How does a protein grip a stretch of strands where greasy side chains sit among polar and charged ones? That was the problem posed by this site on a sporulation protein from Lachnotalea sp. AF33-28. A binder had to cover leucine and isoleucine while also accommodating histidine, threonine and arginine, which are costly to take out of water unless they find new partners.

The target had this sequence: MIKGGAALFDAVQIYMNGNQSLYIENYKGLIHYTDQLIRIQAKKYKISVVGQELNIAAYTNEEMQITGFITDIRFEY

The binder, a nanobody of 117 residues, began as follows: QVQLAESGGGLVQPGGSLRLSCSASGGISSLNSVGWYRQAPGKQRELVASIILNLGDLTNYADSVKGRFTISRDNVEKRVYLEMNNLKPEDTAVYYCNAARGASEYWGQGTQVTVSS

Folding the sequences together gives this model.
């Protein structure tokens, strides 16, 4: 999804509904997937989603939906 | 606790091939995912490849290795492999096995791969 103009071409987009649903766009791939850790490769960093009962409810060419009880989102280089 | 051990590193000429192996104490059946990272001198550690064992062996590769490297698993031997073909000098690095189970993450000690004439 492209929003807000050209400056967002390379950035991962994250949208949350509370702490139980997270949508992510513009990622490169999935590194780890457990019910407590989902790690995603982005262009310049990795994103670790930490929580409980984590599940990837949707995974397409353009977006991923993570559900569960999210406690932390970490950006790691 | 899970202990990871890498093997298969060594010295190889450009264009050559190596197969790295990662074993886990207790086997890989308890792990959710396994990845290979590498770190060259003066560079930061980077993801090379990953395999999500509880999602039908879904794989992910760094752009720099796509088409040359293959990550796979062997359920009988309980190992995860990184097959590296058409090796280049820029592939020279220490390669680390990394695994996840639940909230925990584990790292091996690394194995050296050197690509040089």
């Amino acid at each position: 999804m492209i929003k807000g103009g050209a400056a967002l071409f390379d950035a991962v987009q994250i949208y949350m509904n509370g702490n139980q649903s997270l949508y992510i766009e513009n990622y490169k791939g999935l590194i780890h997937y457990t019910d407590q850790l989902i790690r995603i490769q982005a262009k310049k960093y990795k994103i670790s989603v930490v929580g409980q009962e984590l599940n990837i409810a949707a995974y397409t060419n353009e977006e991923m939906q993570i559900t569960g009880f999210i406690t932390d989102i970490r950006f790691e280089y | 606790q899970v202990q990871l051990a890498e093997s298969g590193g060594g010295l190889v000429q450009p264009g050559g091939s190596l197969r790295l192996s990662c074993s886990a104490s207790g086997g890989i059946s308890s792990l959710n995912s396994v990845g290979w990272y590498r770190q060259a001198p003066g560079k930061q550690r980077e993801l090379v490849a990953s395999i999500i064992l509880n999602l039908g062996d879904l794989t992910n590769y760094a752009d720099s290795v796509k088409g040359r490297f293959t990550i796979s698993r062997d359920n009988v031997e309980k190992r995860v492999y990184l097959e590296m073909n058409n090796l280049k000098p820029e592939d020279t690095a220490v390669y680390y096995c990394n695994a996840a189970r639940g909230a925990s993450e584990y790292w091996g000690q690394g194995t050296q791969v050197t690509v040089s004439s």

All the structures and binding effects here were computed, and none was measured. Residues are numbered sequentially along each chain, without an antibody scheme.

In the starting model, the binder's CDR2 loop lay against target residues Leu30 to Tyr33, while CDR1 and CDR3 met the target's His32 and Thr34. Framework residues added contacts, and the binder's Glu105 formed a salt bridge with target Arg39. Each candidate was made from the best design so far, the reference, and compared with it.

Following the mutation of serine 50 to valine, the target was predicted to be bound about as well as by the reference. This CDR2 serine had touched target Ile31 and hydrogen-bonded to the backbone of target Leu30. Valine kept the packing but had no hydroxyl for the bond, and the binder's Ile52 lost touch with target His32 and Tyr33. Perhaps the extra nonpolar surface offset those losses. The starting design remained the reference.

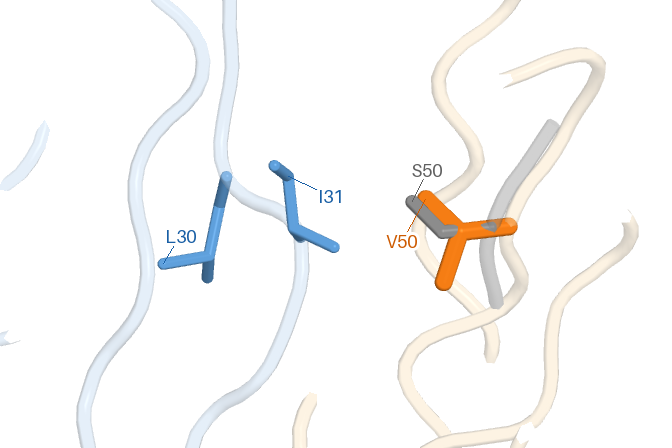
Serine 50 to valine is shown beside target Leu30 and Ile31, with the old side chain gray, the new one orange and the target's residues blue. The close-ups each come from a single predicted structure, whose polar contacts are dashed; the discussion ignores those that don't recur across predictions.

The next candidate combined arginine 101 to lysine with glycine 102 to phenylalanine, and of the two designs, the better predicted binder was the reference. In CDR3, Arg101 had grazed target Thr34, and the backbone of Gly102 had hydrogen-bonded to it. The candidate could not be placed reliably. A bulky ring may have distorted the loop, though neither mutation was tried alone.

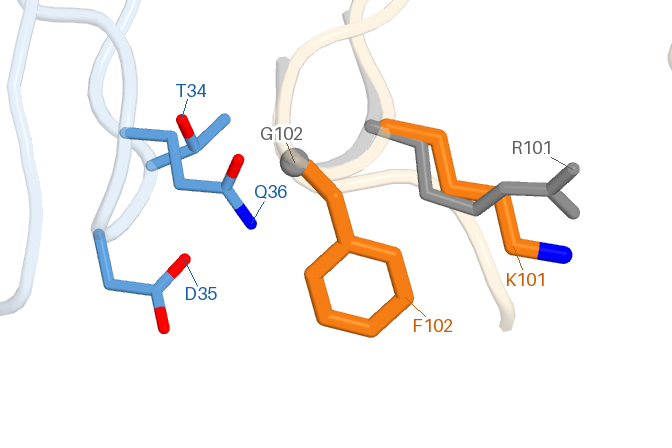
Arginine 101 to lysine and glycine 102 to phenylalanine appear near target Thr34, Asp35 and Gln36.

Isoleucine 52 to aspartate was computed to be unfavorable for binding. This CDR2 isoleucine had rested across target Leu30, Ile31, His32 and Tyr33. No trustworthy arrangement emerged for aspartate, but burying a carboxylate against that largely nonpolar patch would plausibly cost hydration and return little.

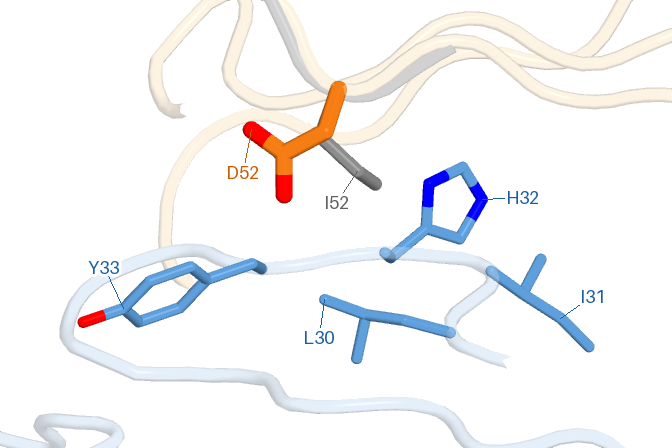
Isoleucine 52 to aspartate is overlaid on the reference pose, against target Leu30 through Tyr33.

For serine 33 to tyrosine, the predicted effect on binding was unfavorable. The small CDR1 serine had both touched and hydrogen-bonded to target His32. Tyrosine carries its hydroxyl much farther out, probably too far for that bond, although its own position was left uncertain.

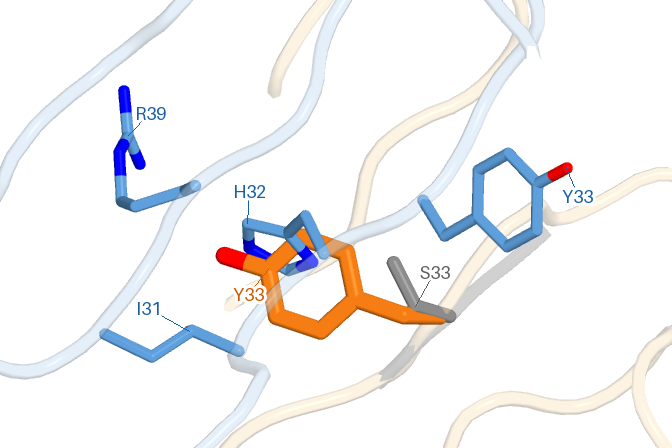
Serine 33 to tyrosine is laid onto the reference pose near target Ile31, His32, Tyr33 and Arg39.

With serine 33 to proline and asparagine 98 to arginine, the modelled affinity decreased. Both original residues, one in CDR1 and one in CDR3, had hydrogen-bonded to target His32. The candidate had no dependable placement, so disruption of those bonds was only a likely explanation, and the blame could not be divided.

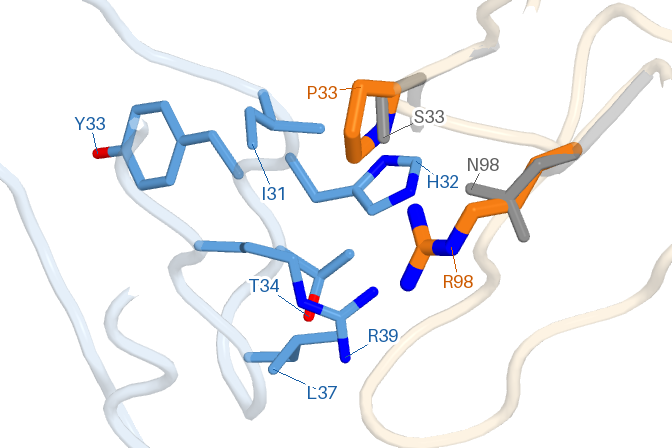
Serine 33 to proline and asparagine 98 to arginine are superimposed on the reference pose around target His32 and its neighbors.

Isoleucine 52 to leucine, together with alanine 100 to leucine, rendered the nanobody a more potent binder in the prediction. Leu52 still covered target Leu30, Ile31 and His32, though no longer Tyr33. In CDR3, Leu100 lay against target His32 as alanine had, possibly covering more of the ring.

Contacts also shifted elsewhere. The binder's Asn32 now touched target His32, the backbone of its Gly102 hydrogen-bonded to that histidine, and its framework Asn60 bonded to the backbone of target Leu30. Meanwhile, binder Ser50 lost its bond to that backbone and its packing against target Ile31, and binder Leu58 left target Tyr59. Neither leucine could take sole credit, and both were carried into the new reference.

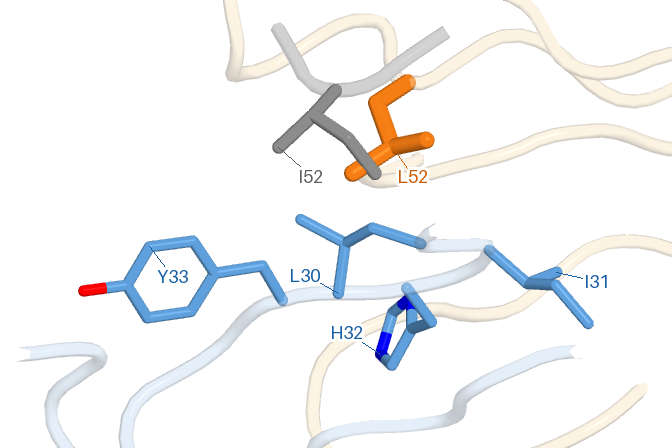
Isoleucine 52 to leucine is shown against target Leu30, Ile31, His32 and Tyr33.

After leucine 55 to arginine and leucine 100 to isoleucine, the target was expected to be bound far more weakly than by this reference. Leu55 in CDR2 had leaned on target Tyr33, and Leu100 on target His32. The new complex was too uncertain to show whether the added charge or isoleucine's branching near the backbone was responsible.

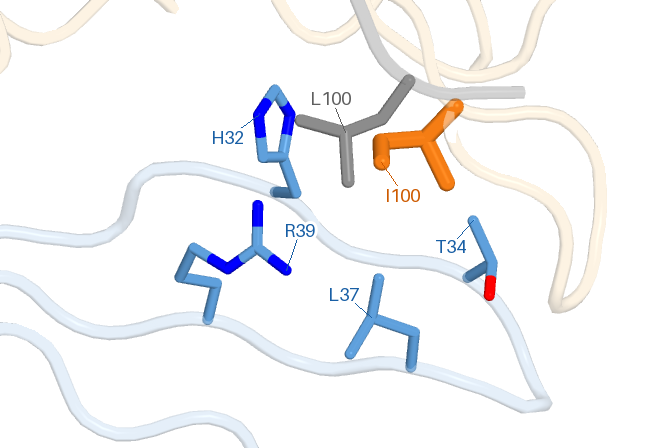
Leucine 100 to isoleucine appears with target His32, Thr34, Leu37 and Arg39.

Between the reference and the candidate with leucine 52 to tyrosine, the better predicted binder was the reference, by a wide margin. Leucine had fitted against target Leu30, Ile31 and His32, whereas tyrosine gave no convincing fit. Taken with the aspartate result, this suggested a need for a nonpolar side chain of moderate size.

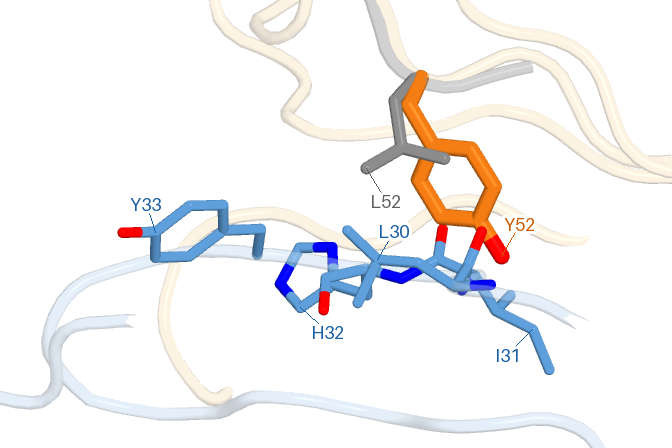
Leucine 52 to tyrosine is overlaid on the reference pose beside target Leu30 through Tyr33.

Serine 50 to asparagine with glutamate 105 to leucine was computed to be strongly unfavorable for binding. Ser50 had only brushed target Ile31, but Glu105 in CDR3 had paired with target Arg39. Leucine cannot form that salt bridge, which offered one plausible cause, although the candidate's geometry was unresolved and asparagine may have contributed.

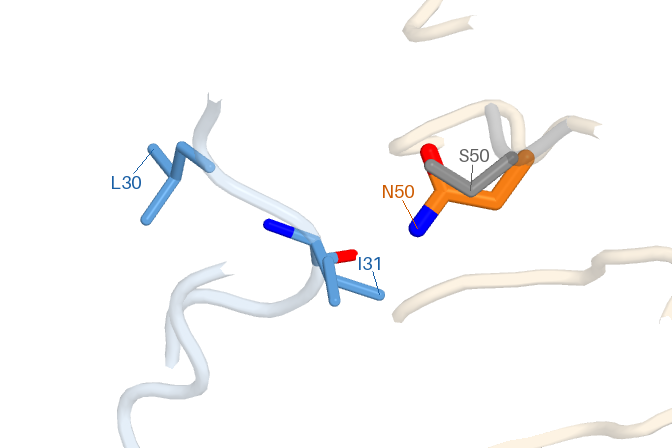
Serine 50 to asparagine is laid onto the reference pose next to target Leu30 and Ile31.

The prediction for serine 50 to tyrosine put its effect on binding as highly unfavorable. Serine's light touch on target Ile31 might have suggested spare room, yet the candidate found no clear way to sit on the target. Since valine had been tolerated in the starting design, the ring was probably too large.

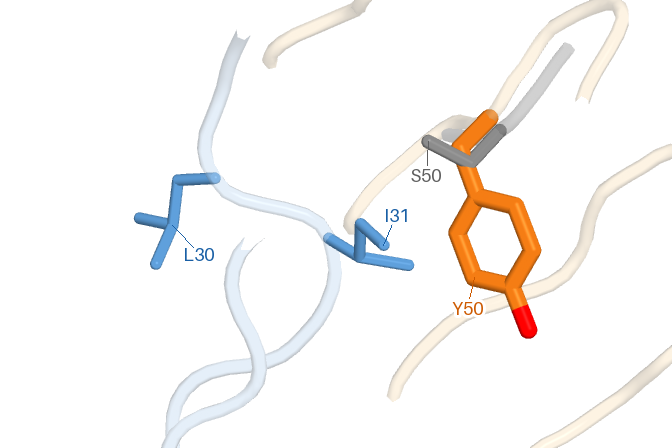
Serine 50 to tyrosine is shown by target Leu30 and Ile31.

With asparagine 32 to aspartate and glycine 102 to asparagine, the predicted affinity increased. Asp32 in CDR1 kept the contacts with target His32 and Thr34. Asn102 retained the backbone hydrogen bond to target His32, added a bond to target Thr34 and packed against target Gln36. Elsewhere, binder Ser50 settled back against target Ile31, while binder Leu55 and Leu58 lost their packing against target Tyr33 and Leu30, respectively.

A small amide can both donate and accept hydrogen bonds, so Asn102 seemed well suited to this polar patch, though the new charge on Asp32 may also have helped. The candidate became the reference, with both mutations.

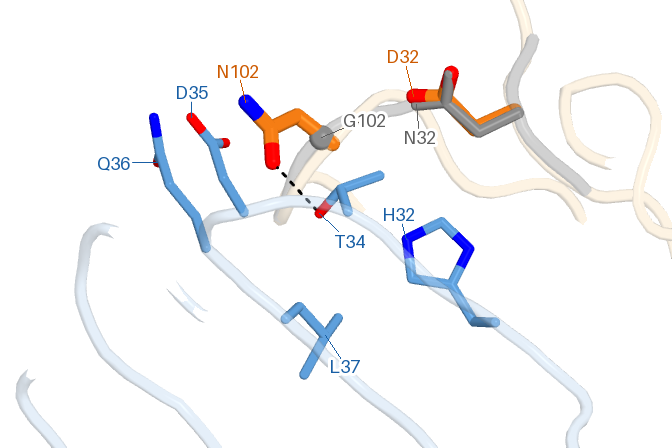
Asparagine 32 to aspartate and glycine 102 to asparagine appear near target His32, Thr34 and Gln36.

Asparagine 54 to serine with alanine 103 to histidine rendered the binder far less potent in the model. Asn54 in CDR2 had hydrogen-bonded to the backbone of target Tyr33, and Ala103 in CDR3 had skimmed target Gln36 and Leu37. Serine may have been too short or histidine too bulky, but there was no reliable structure to decide the matter.

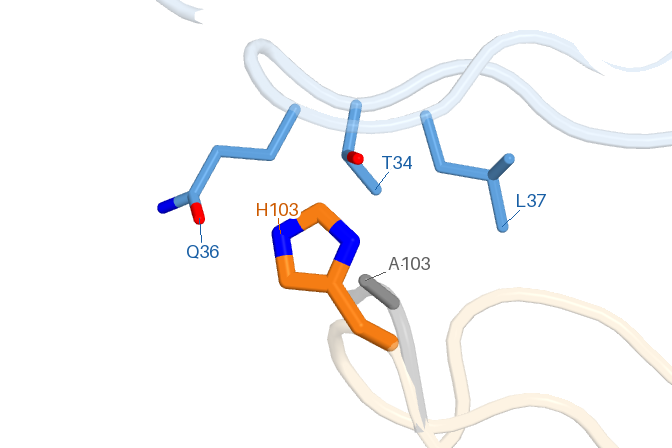
Alanine 103 to histidine is shown with target Thr34, Gln36 and Leu37.

Following asparagine 54 to aspartate and asparagine 102 to aspartate, the target was predicted to be bound much less well than by the reference. Asn54 had bonded to the backbone of target Tyr33, and Asn102 had engaged target His32, Thr34 and Gln36. Aspartate keeps the shape but trades a hydrogen-bond donor for a negative charge, which may have been unwelcome near target Asp35. The new contacts could not be established.

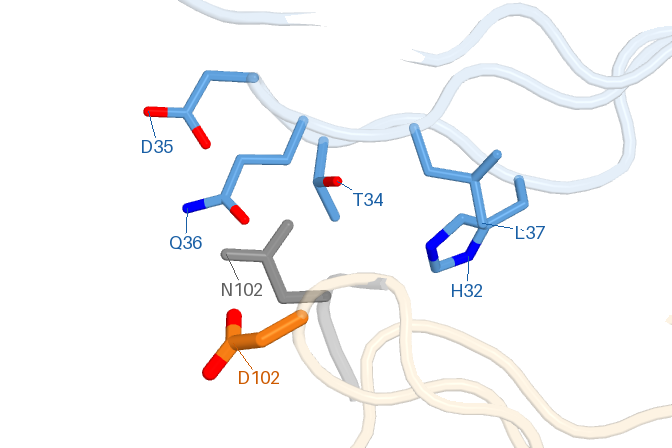
Asparagine 102 to aspartate is superimposed on the reference pose near target His32, Thr34, Asp35 and Gln36.

When asparagine 54 to serine was paired with leucine 58 to isoleucine, the reference was by far the better computed binder. Leu58 in CDR2 had made only glancing contact with target Leu30, so suspicion fell on losing the bond from binder Asn54 to target Tyr33. Still, the candidate's placement was doubtful, and position 54 had never been changed alone.

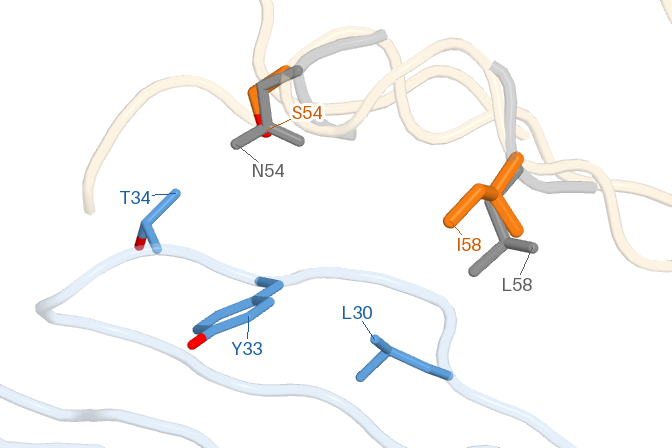
Asparagine 54 to serine and leucine 58 to isoleucine are overlaid on the reference pose with target Leu30, Tyr33 and Thr34.

Alanine 103 to valine was predicted to be favorable for binding. Where alanine had scarcely reached target Gln36 and Leu37, valine packed against Gln36. Even a polar residue like glutamine offers methylene groups to rest on, and the slightly larger side chain probably closed a gap. Here the gain belonged to a single mutation, which joined the reference.

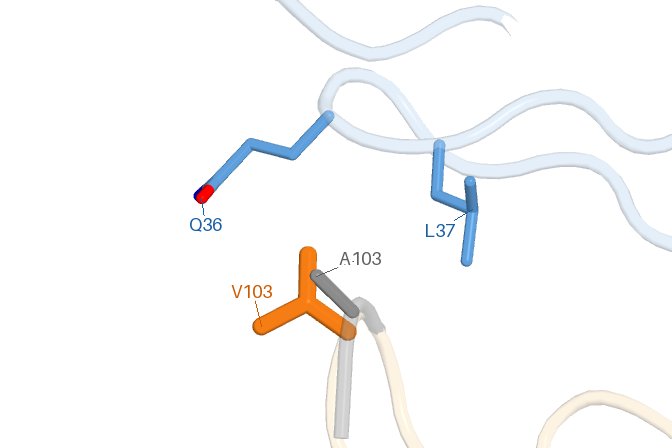
Alanine 103 to valine appears beside target Gln36 and Leu37.

For leucine 100 to aspartate with glutamate 105 to aspartate, the computed effect on binding was unfavorable. Asp100 still touched target His32 and took over the salt bridge to target Arg39, while the shorter Asp105 made no lasting contact. Binder Ser33 also stopped packing against that histidine. Apparently, a relocated salt bridge did not make up for leucine's nonpolar cover and glutamate's reach.

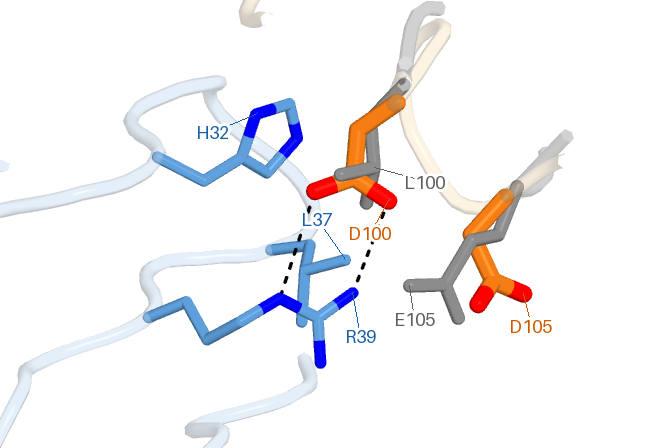
Leucine 100 to aspartate and glutamate 105 to aspartate are shown with target His32, Leu37 and Arg39.

With serine 33 to glycine and serine 50 to arginine, the expected affinity fell sharply. Glycine removed the hydroxyl available to target His32, and arginine put a long, charged chain where serine had met target Ile31. Either could have done the damage, and no credible complex emerged to distinguish them.

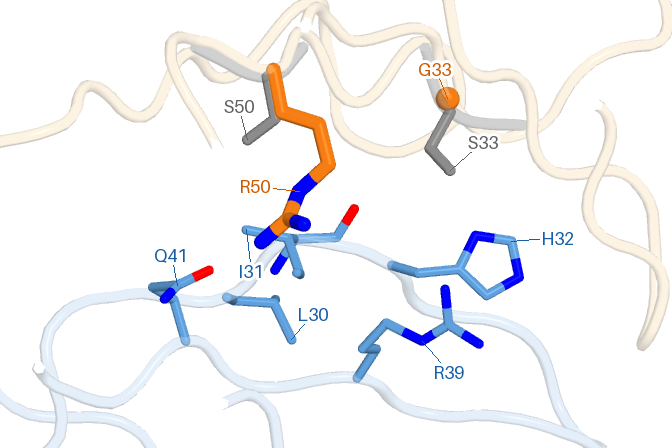
Serine 33 to glycine and serine 50 to arginine are laid onto the reference pose near target Leu30, Ile31 and His32.

Leucine 52 to phenylalanine with asparagine 102 to glycine made the nanobody a much less potent predicted binder. Its position on the target was unsettled, but the ring may have crowded target Leu30, Ile31 and His32, where leucine had fitted. Returning to glycine also removed the side chain that had reached target Thr34 and Gln36.

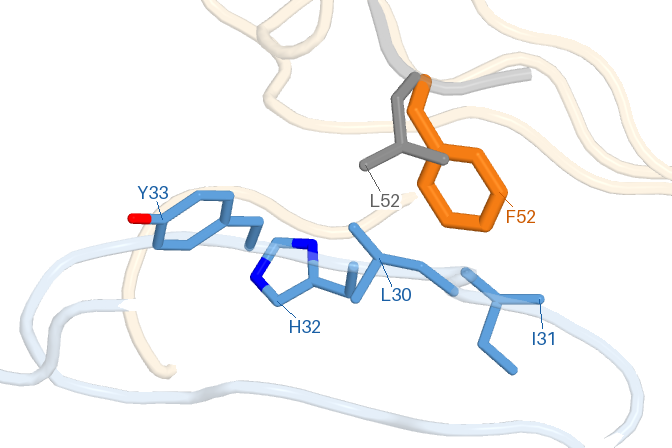
Leucine 52 to phenylalanine is overlaid on the reference pose against target Leu30 through Tyr33.

After aspartate 32 to valine and serine 33 to leucine, the target was predicted to be bound far more poorly than by the reference. Asp32 had lain against target His32 and Thr34, and Ser33 had hydrogen-bonded to the histidine. The new contacts were indeterminate, though purely hydrocarbon side chains seemed a poor match for these polar partners.

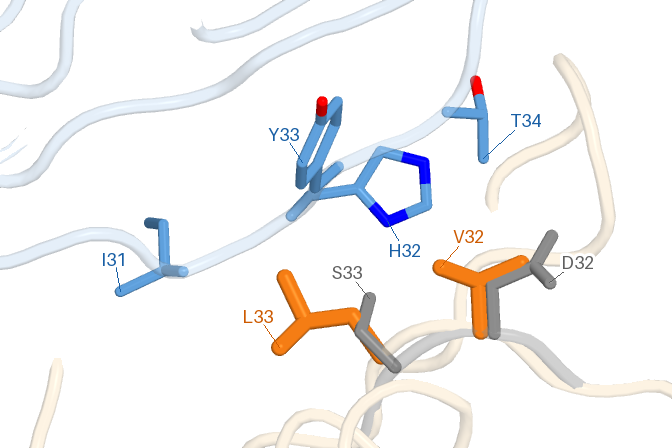
Aspartate 32 to valine and serine 33 to leucine are superimposed on the reference pose beside target Ile31 through Thr34.

The best design overall thus carried asparagine 32 to aspartate, isoleucine 52 to leucine, alanine 100 to leucine, glycine 102 to asparagine and alanine 103 to valine. It was predicted to bind far better than the start, and its interface was modelled with confidence.

This was its sequence: QVQLAESGGGLVQPGGSLRLSCSASGGISSLDSVGWYRQAPGKQRELVASILLNLGDLTNYADSVKGRFTISRDNVEKRVYLEMNNLKPEDTAVYYCNALRNVSEYWGQGTQVTVSS

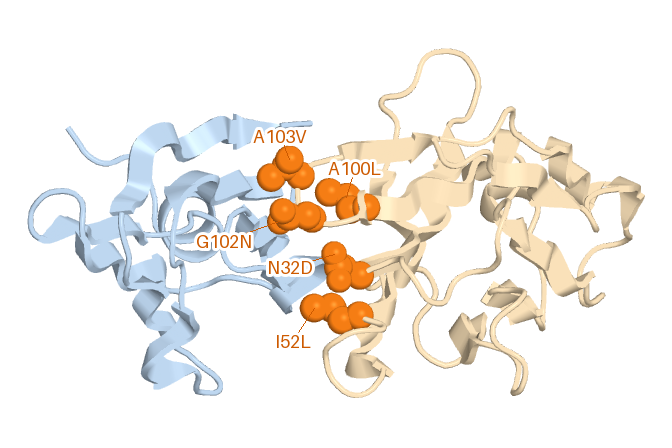
The whole final complex is shown with the target pale blue, the binder pale orange and the side chains that differ from the start as orange spheres.

So what did this target want from a binder? The predictions favored surrounding its His32 with a mixture of packing and hydrogen bonds. On the binder, that meant leucines at 52 and 100, a small serine at 33, aspartate at 32, and an asparagine at 102 that also reached target Thr34. They favored a compact valine at 103 against target Gln36, an asparagine at 54 for the backbone of target Tyr33, and a glutamate at 105 long enough to meet target Arg39. The framework completed the modelled interface, with binder Tyr37, Leu47, Asn60 and Asp63 meeting target Lys46, Gln41, Leu30 and Lys28, respectively.

The predictions most clearly disfavored tyrosine at binder positions 33, 50 and 52, and a negative charge at 52. Less certainly, because those mutations came in pairs, they disfavored replacing the amides at 54 and 102 or the glutamate at 105. On the whole, they favored moderately sized aliphatic side chains for packing, with small polar ones kept where the target offered a hydrogen bond.